# Editing a minibinder against a DUF2442 protein

The starting design is a 72-residue minibinder that lays its fourth strand alongside a strand of its target, a DUF2442 domain-containing protein from Bacteroidota.

Target: MKIKNVWFDASNIYVVTDSGHTIGNPLEWFIRLKNATSEQREKFEIGPEGNSLHWEEIDEDLSLESLFDFKRELHYAKI

Starting design: SEKEDFYAYAQSIAKRYEKYMPVKSIEEGEVEEEGERIYSVLYVFEAGYSLFVEINASPNPPEYFIIPKPLQ

Co-folded model of the target and the binder:
């Protein structure tokens, strides 16, 4: 599964895969993306295996697997 | 079947959420006519969070949508 497209709206990052998936995650779940400007969010590079995103300017890295996991936001209040 | 496989997949995704908050409601939807095959499910969680999962099986390859939404 590889990243084909990435786009943003006011609330979410959306990733489109070569398997036909479109997956959204709230920007609120990623503190560095949340605090970034629209210009900074758009300055990403896709990793050499096509399954990761890298923002050098804001020092953020995301894997495609982590976008499907949803656990960053759901896990912060875990007991 | 294709429909059963989709709902099993959607449930596997939703279980990641159920680990931390109970499902309040589940609303399934389908369209099957004249080559249209669309299956969807909306999971609403007790904390006012939702997960929308859909397959549009009409095109080849199929299109999948997995959209979590905190209530805004």
């Amino acid at each position: 599964m590889k990243i084909k497209n990435v786009w943003f709206d006011a609330s979410n990052i959306y990733v489109v895969t070569d398997s036909g998936h479109t997956i959204g995650n709230p920007l609120e779940w990623f503190i560095r993306l949340k605090n970034a400007t629209s210009e900074q969010r758009e300055k990403f590079e896709i990793g050499p295996e096509g399954n990761s995103l890298h923002w050098e300017e804001i020092d953020e890295d995301l894997s495609l697997e982590s976008l499907f996991d949803f656990k960053r936001e759901l896990h912060y209040a875990k007991i | 079947s294709e429909k059963e496989d989709f709902y099993a997949y959607a449930q596997s995704i939703a279980k990641r959420y159920e680990k931390y908050m109970p499902v309040k409601s589940i609303e399934e939807g389908e369209v099957e006519e004249e080559g249209e095959r669309i299956y969807s499910v909306l999971y609403v969680f007790e904390a006012g969070y939702s997960l929308f999962v859909e397959i549009n099986a009409s095109p080849n390859p199929p299109e999948y949508f997995i959209i979590p939404k905190p209530l805004q």

Binder Y64 and I66 form backbone hydrogen bonds with target G20, T22 and G24. The binder's first helix reaches target H21, F68 and F70, while its third strand meets target W29. All structures and outcomes here are computed, not measured in a laboratory.

## Mutant 1: Y64H, I67E, P70W

On the binder's fourth strand, Y64, I67 and P70 touch target H21, Y14 and P26, respectively. Would these edits hurt binding relative to the incumbent, the best design so far?

Result: Yes, they are predicted to hurt greatly. No reliable pose emerges, and no single edit can be blamed.

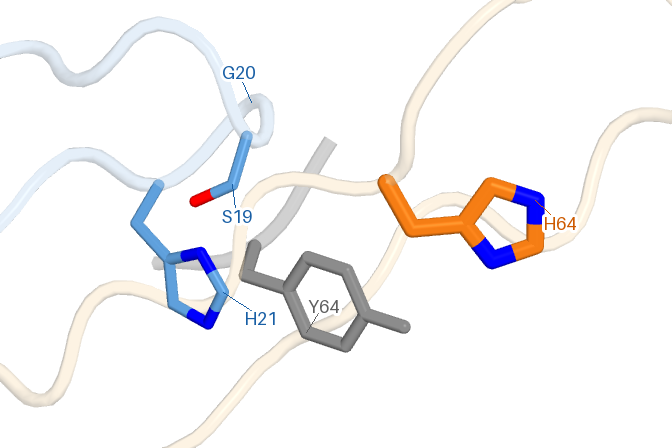
Y64H is overlaid on the earlier pose, with the old side chain gray, the new one orange and target S19, G20 and H21 blue. Here and below, any dashes link polar atoms that lie close in one sampled model; the text follows the consensus of the predictions, so the two can differ.

## Mutant 2: I66F, P70K

Binder I66 rests against target I23 and F68, and P70 against target P26. Are these edits favorable for binding?

Result: No, the prediction is unfavorable. The binder's placement becomes uncertain. Phenylalanine may crowd the hydrophobic patch, though the lysine could also contribute.

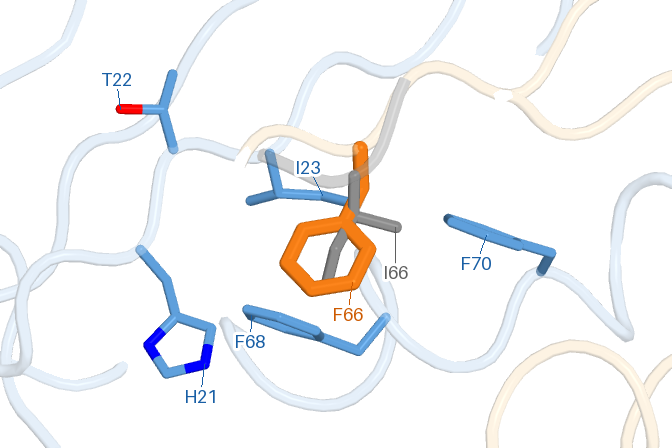
I66F appears with target I23, F68 and F70.

## Mutant 3: Y64R

Binder Y64 pairs with the target strand and leans on target H21. Is arginine here bad news for binding?

Result: Yes, very bad news in the prediction. No dependable pose remains. Arginine can make the same backbone bonds, so tyrosine's side chain probably helps seat the strand.

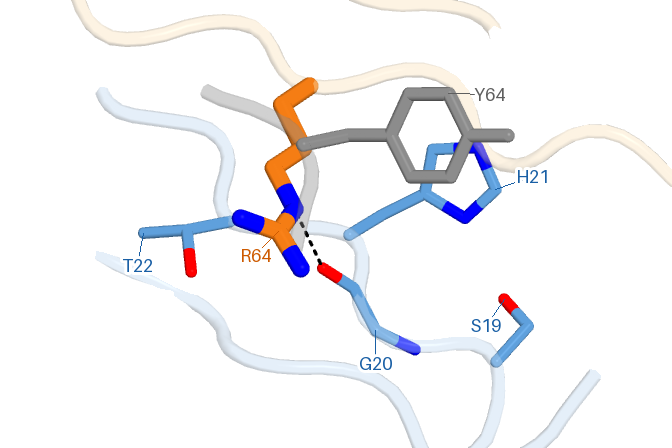
Y64R appears with target G20, H21 and T22.

## Mutant 4: Y17F, K69R

Y17, on the binder's first helix, touches target F70, while fourth-strand K69 has no lasting contact. What binding outcome is expected?

Result: Likely much improved, and this mutant becomes the incumbent. F17 touches both target W29 and F70, while R69 has no stable partner. Better aromatic packing may contribute, but neither edit is tested alone.

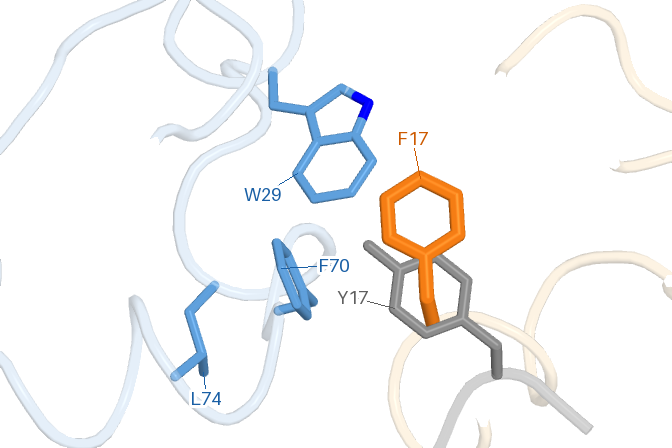
Y17F appears with target W29, F70 and L74.

## Mutant 5: F17V

Binder F17 lies against target W29 and F70. Would valine hurt how the binder sticks?

Result: Yes, it is predicted to hurt. V17 keeps target F70 but loses W29. Binder L51 gains contact with target F70, and binder Y49 loses a hydrogen bond to target E28. Valine probably lacks the reach of an aromatic ring.

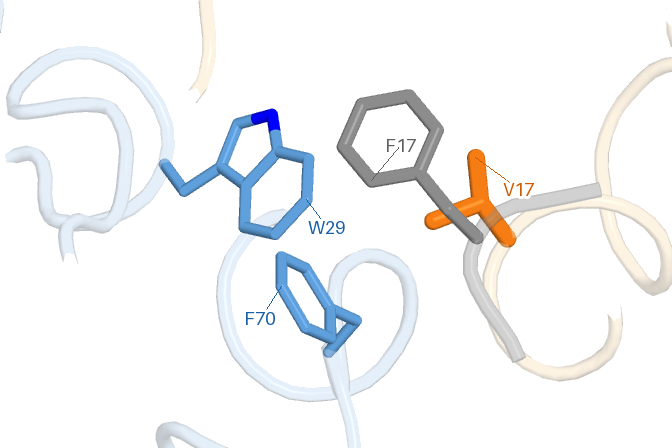
F17V appears with target W29 and F70.

## Mutant 6: I66E

Binder I66 nestles among target I23, F68 and F70. Is glutamate a favorable replacement?

Result: No, it is computed to be highly unfavorable. No trustworthy pose is found, plausibly because burying a charge among hydrophobic side chains is costly.

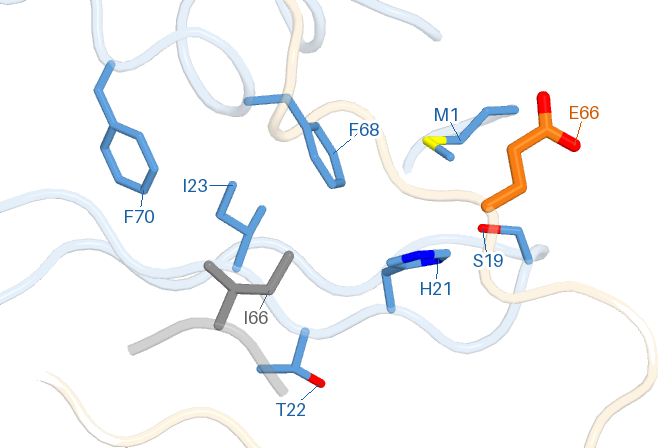
I66E is overlaid on the earlier pose near target I23, F68 and F70.

## Mutant 7: P68V

On the binder's fourth strand, P68 touches target G24, N25 and P26, and its backbone bonds to target N12. Is valine bad news?

Result: No, it is predicted to be good news, and the mutant becomes the incumbent. V68 adds a backbone bond with target G24 and reaches target W29 and F70. Binder R69 gains a hydrogen bond to target Y14, while binder Y9 loses its bond to target H21. Valine supplies the backbone NH that proline lacks, which probably extends the strand pairing.

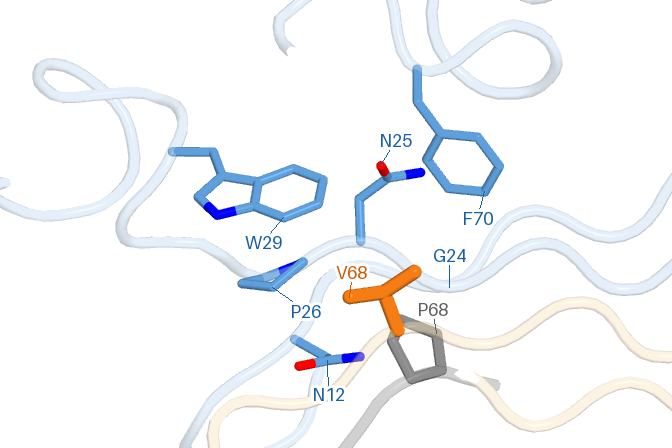
P68V appears with target N12, G24, P26, W29 and F70.

## Mutant 8: Y49N, V68Y

Y49, on the binder's third strand, touches target P26 and hydrogen-bonds to target E28 and W29. Binder V68 contacts target N12, G24, P26, W29 and F70. How should binding compare with the incumbent's?

Result: Likely much impaired. Y68 keeps valine's partners, but N49 holds none of tyrosine's. That points toward the loss of Y49, although added bulk at 68 may matter too.

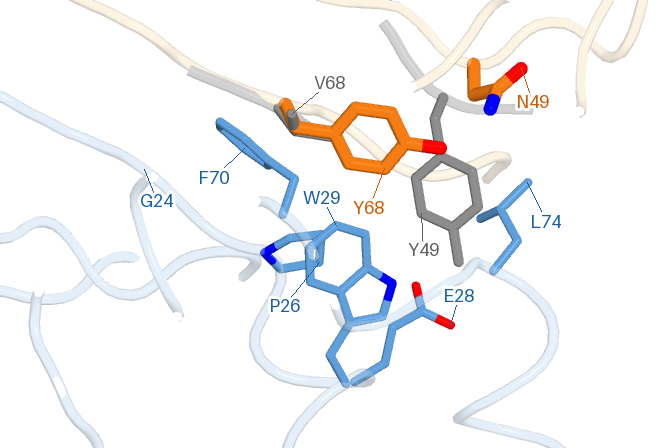
V68Y and Y49N appear with target P26, E28, W29 and F70.

## Mutant 9: Y20W, Y49Q, V68Q

Y20, on the binder's first helix, grazes target L74 and A77. Binder Y49 and V68 both meet target P26 and W29. Would these edits weaken binding?

Result: Yes, a large loss is predicted. The binder shifts, W20 makes no lasting contact, and Q49 touches only target F70. Q68 bonds to the backbone of target L67 but loses target N12 and P26. Flexible polar side chains may suit this largely nonpolar patch poorly, though the edits cannot be separated.

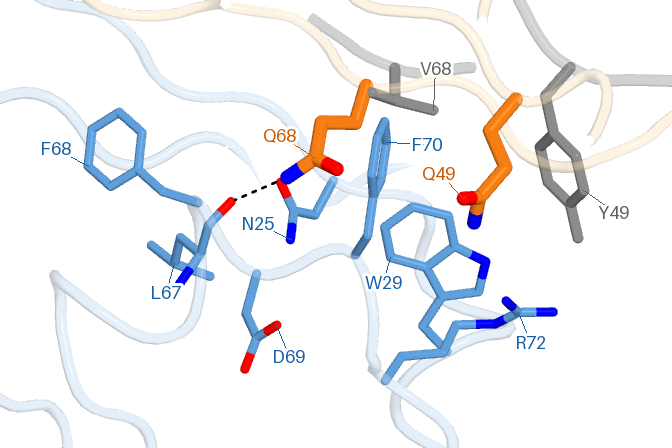
V68Q and Y49Q appear with target W29, L67 and F70.

## Mutant 10: Y7E, K15E, P70A

Y7 and K15, on the binder's first helix, have no regular target partners, while P70 touches target S11 and P26. Is this combination favorable?

Result: It is predicted to be neutral, so the incumbent stays. Neither glutamate engages the target, and A70 only brushes target P26 and E28. Proline's packing here seems dispensable.

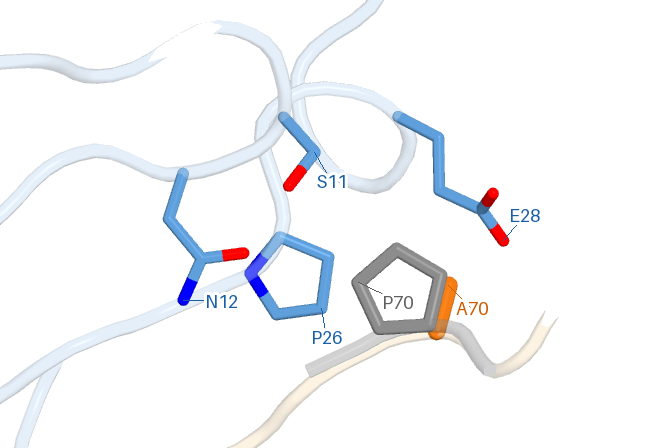
P70A appears with target S11, P26 and E28.

## Mutant 11: Y7E, F17Y, E30A

Binder F17 now touches target F70 and Y76, while binder Y7 and first-strand E30 make no persistent contact. Are these edits bad news?

Result: No, the predicted news is good, and all three carry forward. Y17 and binder loop residue M21 meet target W29, while binder I66 and V68 lose target F70. The contacts do not clearly explain the gain, and no edit can be credited alone.

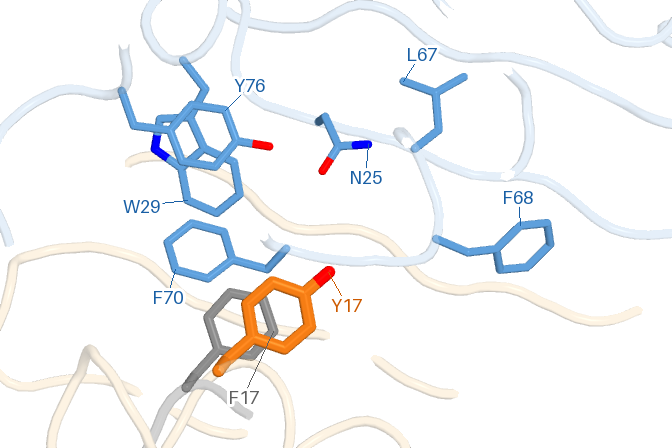
F17Y appears with target W29, F70 and Y76.

## Mutant 12: Y17F, E63T, Y64P

Binder Y17 touches target W29. On the fourth strand, E63 skims target G20, and Y64 pairs with target G20 and T22. What is the expected effect on binding?

Result: Likely far weaker. F17 adds target F70 and T63 still skims target G20, but P64 loses the backbone bond to G20. Proline's missing NH probably frays the pairing, though the other edits may contribute.

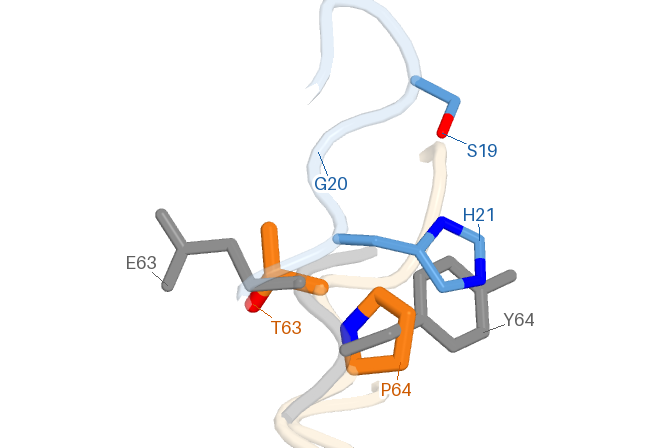
Y64P and E63T appear with target S19, G20 and H21.

## Mutant 13: E4D, Y43W, F65D

Binder E4 (first helix) and Y43 (second strand) lack stable target contacts, while fourth-strand F65 rests on target T22. Would these edits hurt?

Result: No, likely no real effect, and the incumbent stays. D4 and W43 remain unengaged, and D65 only grazes target T22, suggesting that this contact contributes little.

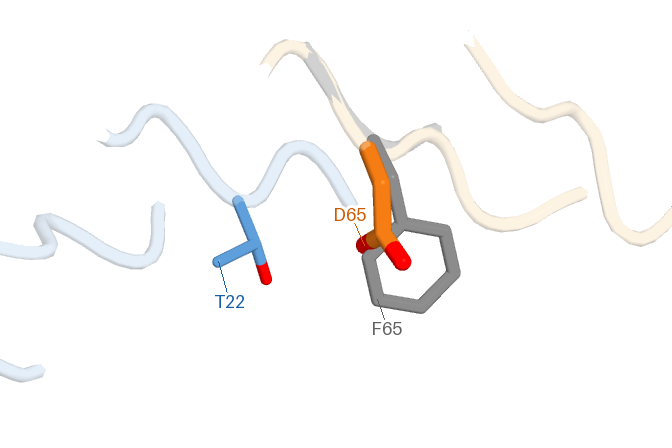
F65D appears with target T22.

## Mutant 14: F65H, R69K, P70K

Binder F65 touches target T22, and P70 touches target S11 and P26. Binder R69 forms a salt bridge with target D9 and a hydrogen bond to target Y14. Are the replacements favorable?

Result: Neither favorable nor harmful in the prediction, so they are not kept. H65 retains target T22, K70 meets target E28, and K69 makes only glancing contacts. The salt bridge appears nonessential, perhaps because water competes for it.

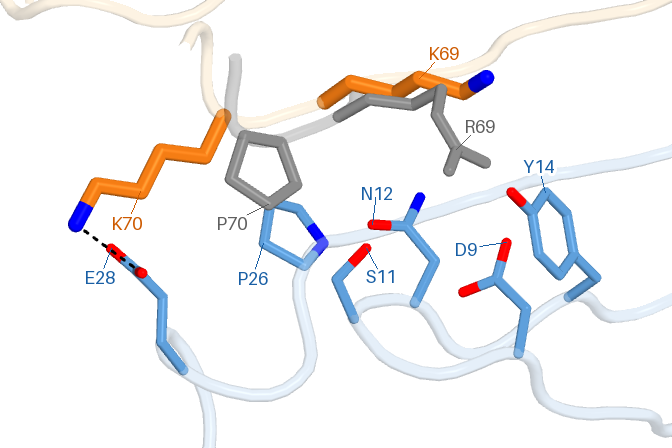
R69K and P70K appear with target D9, Y14, P26 and E28.

## Mutant 15: Y49N, I67Y

Binder Y49 engages target P26, E28 and W29, and I67 lies against target Y14 and G24. Is this pair of edits bad news?

Result: Yes, predicted binding is far worse, with no convincing pose. Y49N is again a suspect, though a bulky ring at 67 might also crowd the target strand.

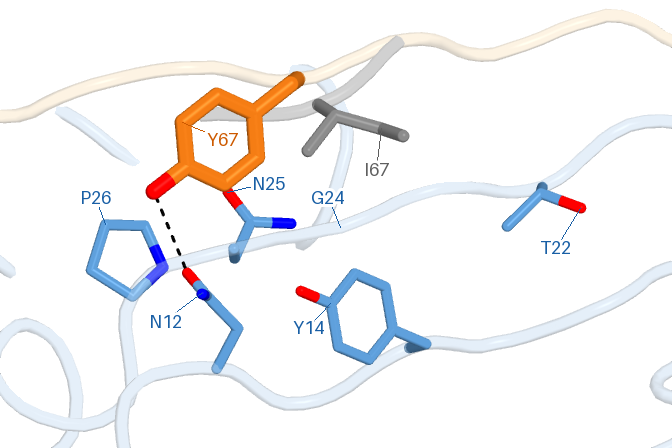
I67Y appears with target N12, Y14 and G24.

## Mutant 16: F65V, I67V

Binder F65 contacts target T22, and I67 contacts target Y14 and G24. How is binding expected to compare?

Result: Likely comparable, and the incumbent stays. V65 only brushes target T22, while V67 keeps isoleucine's partners. Valine favors strands and seems large enough here.

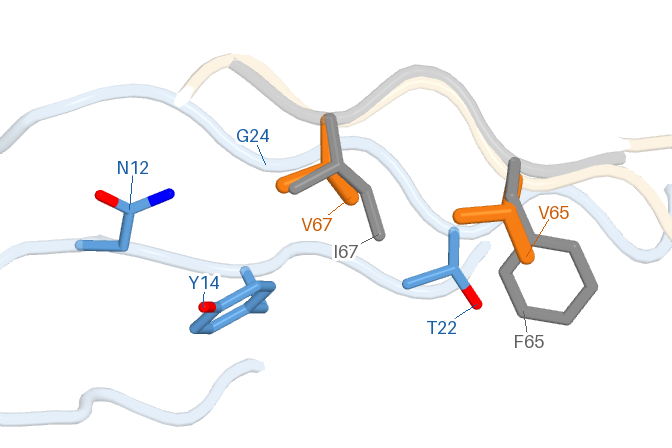
I67V and F65V appear with target Y14, T22 and G24.

## The best design

Mutant 11 is the best overall, with predicted binding far better than the starting design's. It carries Y7E, E30A, P68V and K69R, with position 17 back at tyrosine.

Final design: SEKEDFEAYAQSIAKRYEKYMPVKSIEEGAVEEEGERIYSVLYVFEAGYSLFVEINASPNPPEYFIIVRPLQ

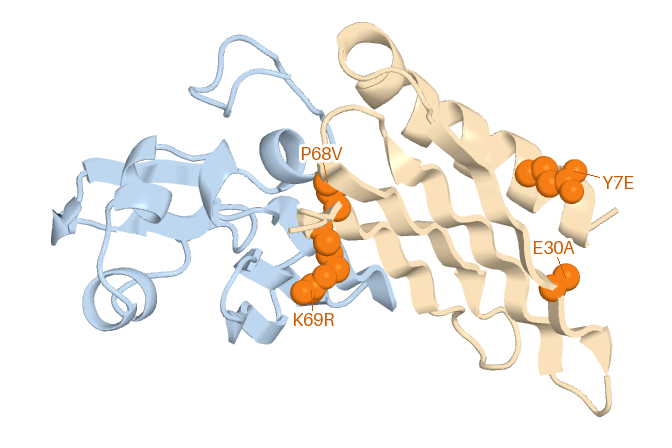
The final complex shows the target in pale blue and the binder in pale orange, with side chains that differ from the start as orange spheres.

## What this target wants

The predictions favor a binder strand that pairs with target G20, T22 and G24 through positions 64, 66 and 68. They prefer tyrosine at 64 against target H21, isoleucine at 66 against target F68, and valine at 68 near target P26 and W29. They also favor an aromatic ring at binder position 17 and, although it is never edited alone, tyrosine at 49 bonding to target E28 and W29.

Binder positions 65, 69 and 70 appear tolerant, and 67 accepts isoleucine or valine. The predictions argue against charge at 64 or 66, proline at 64 or 68, valine at 17, and smaller polar side chains at 49.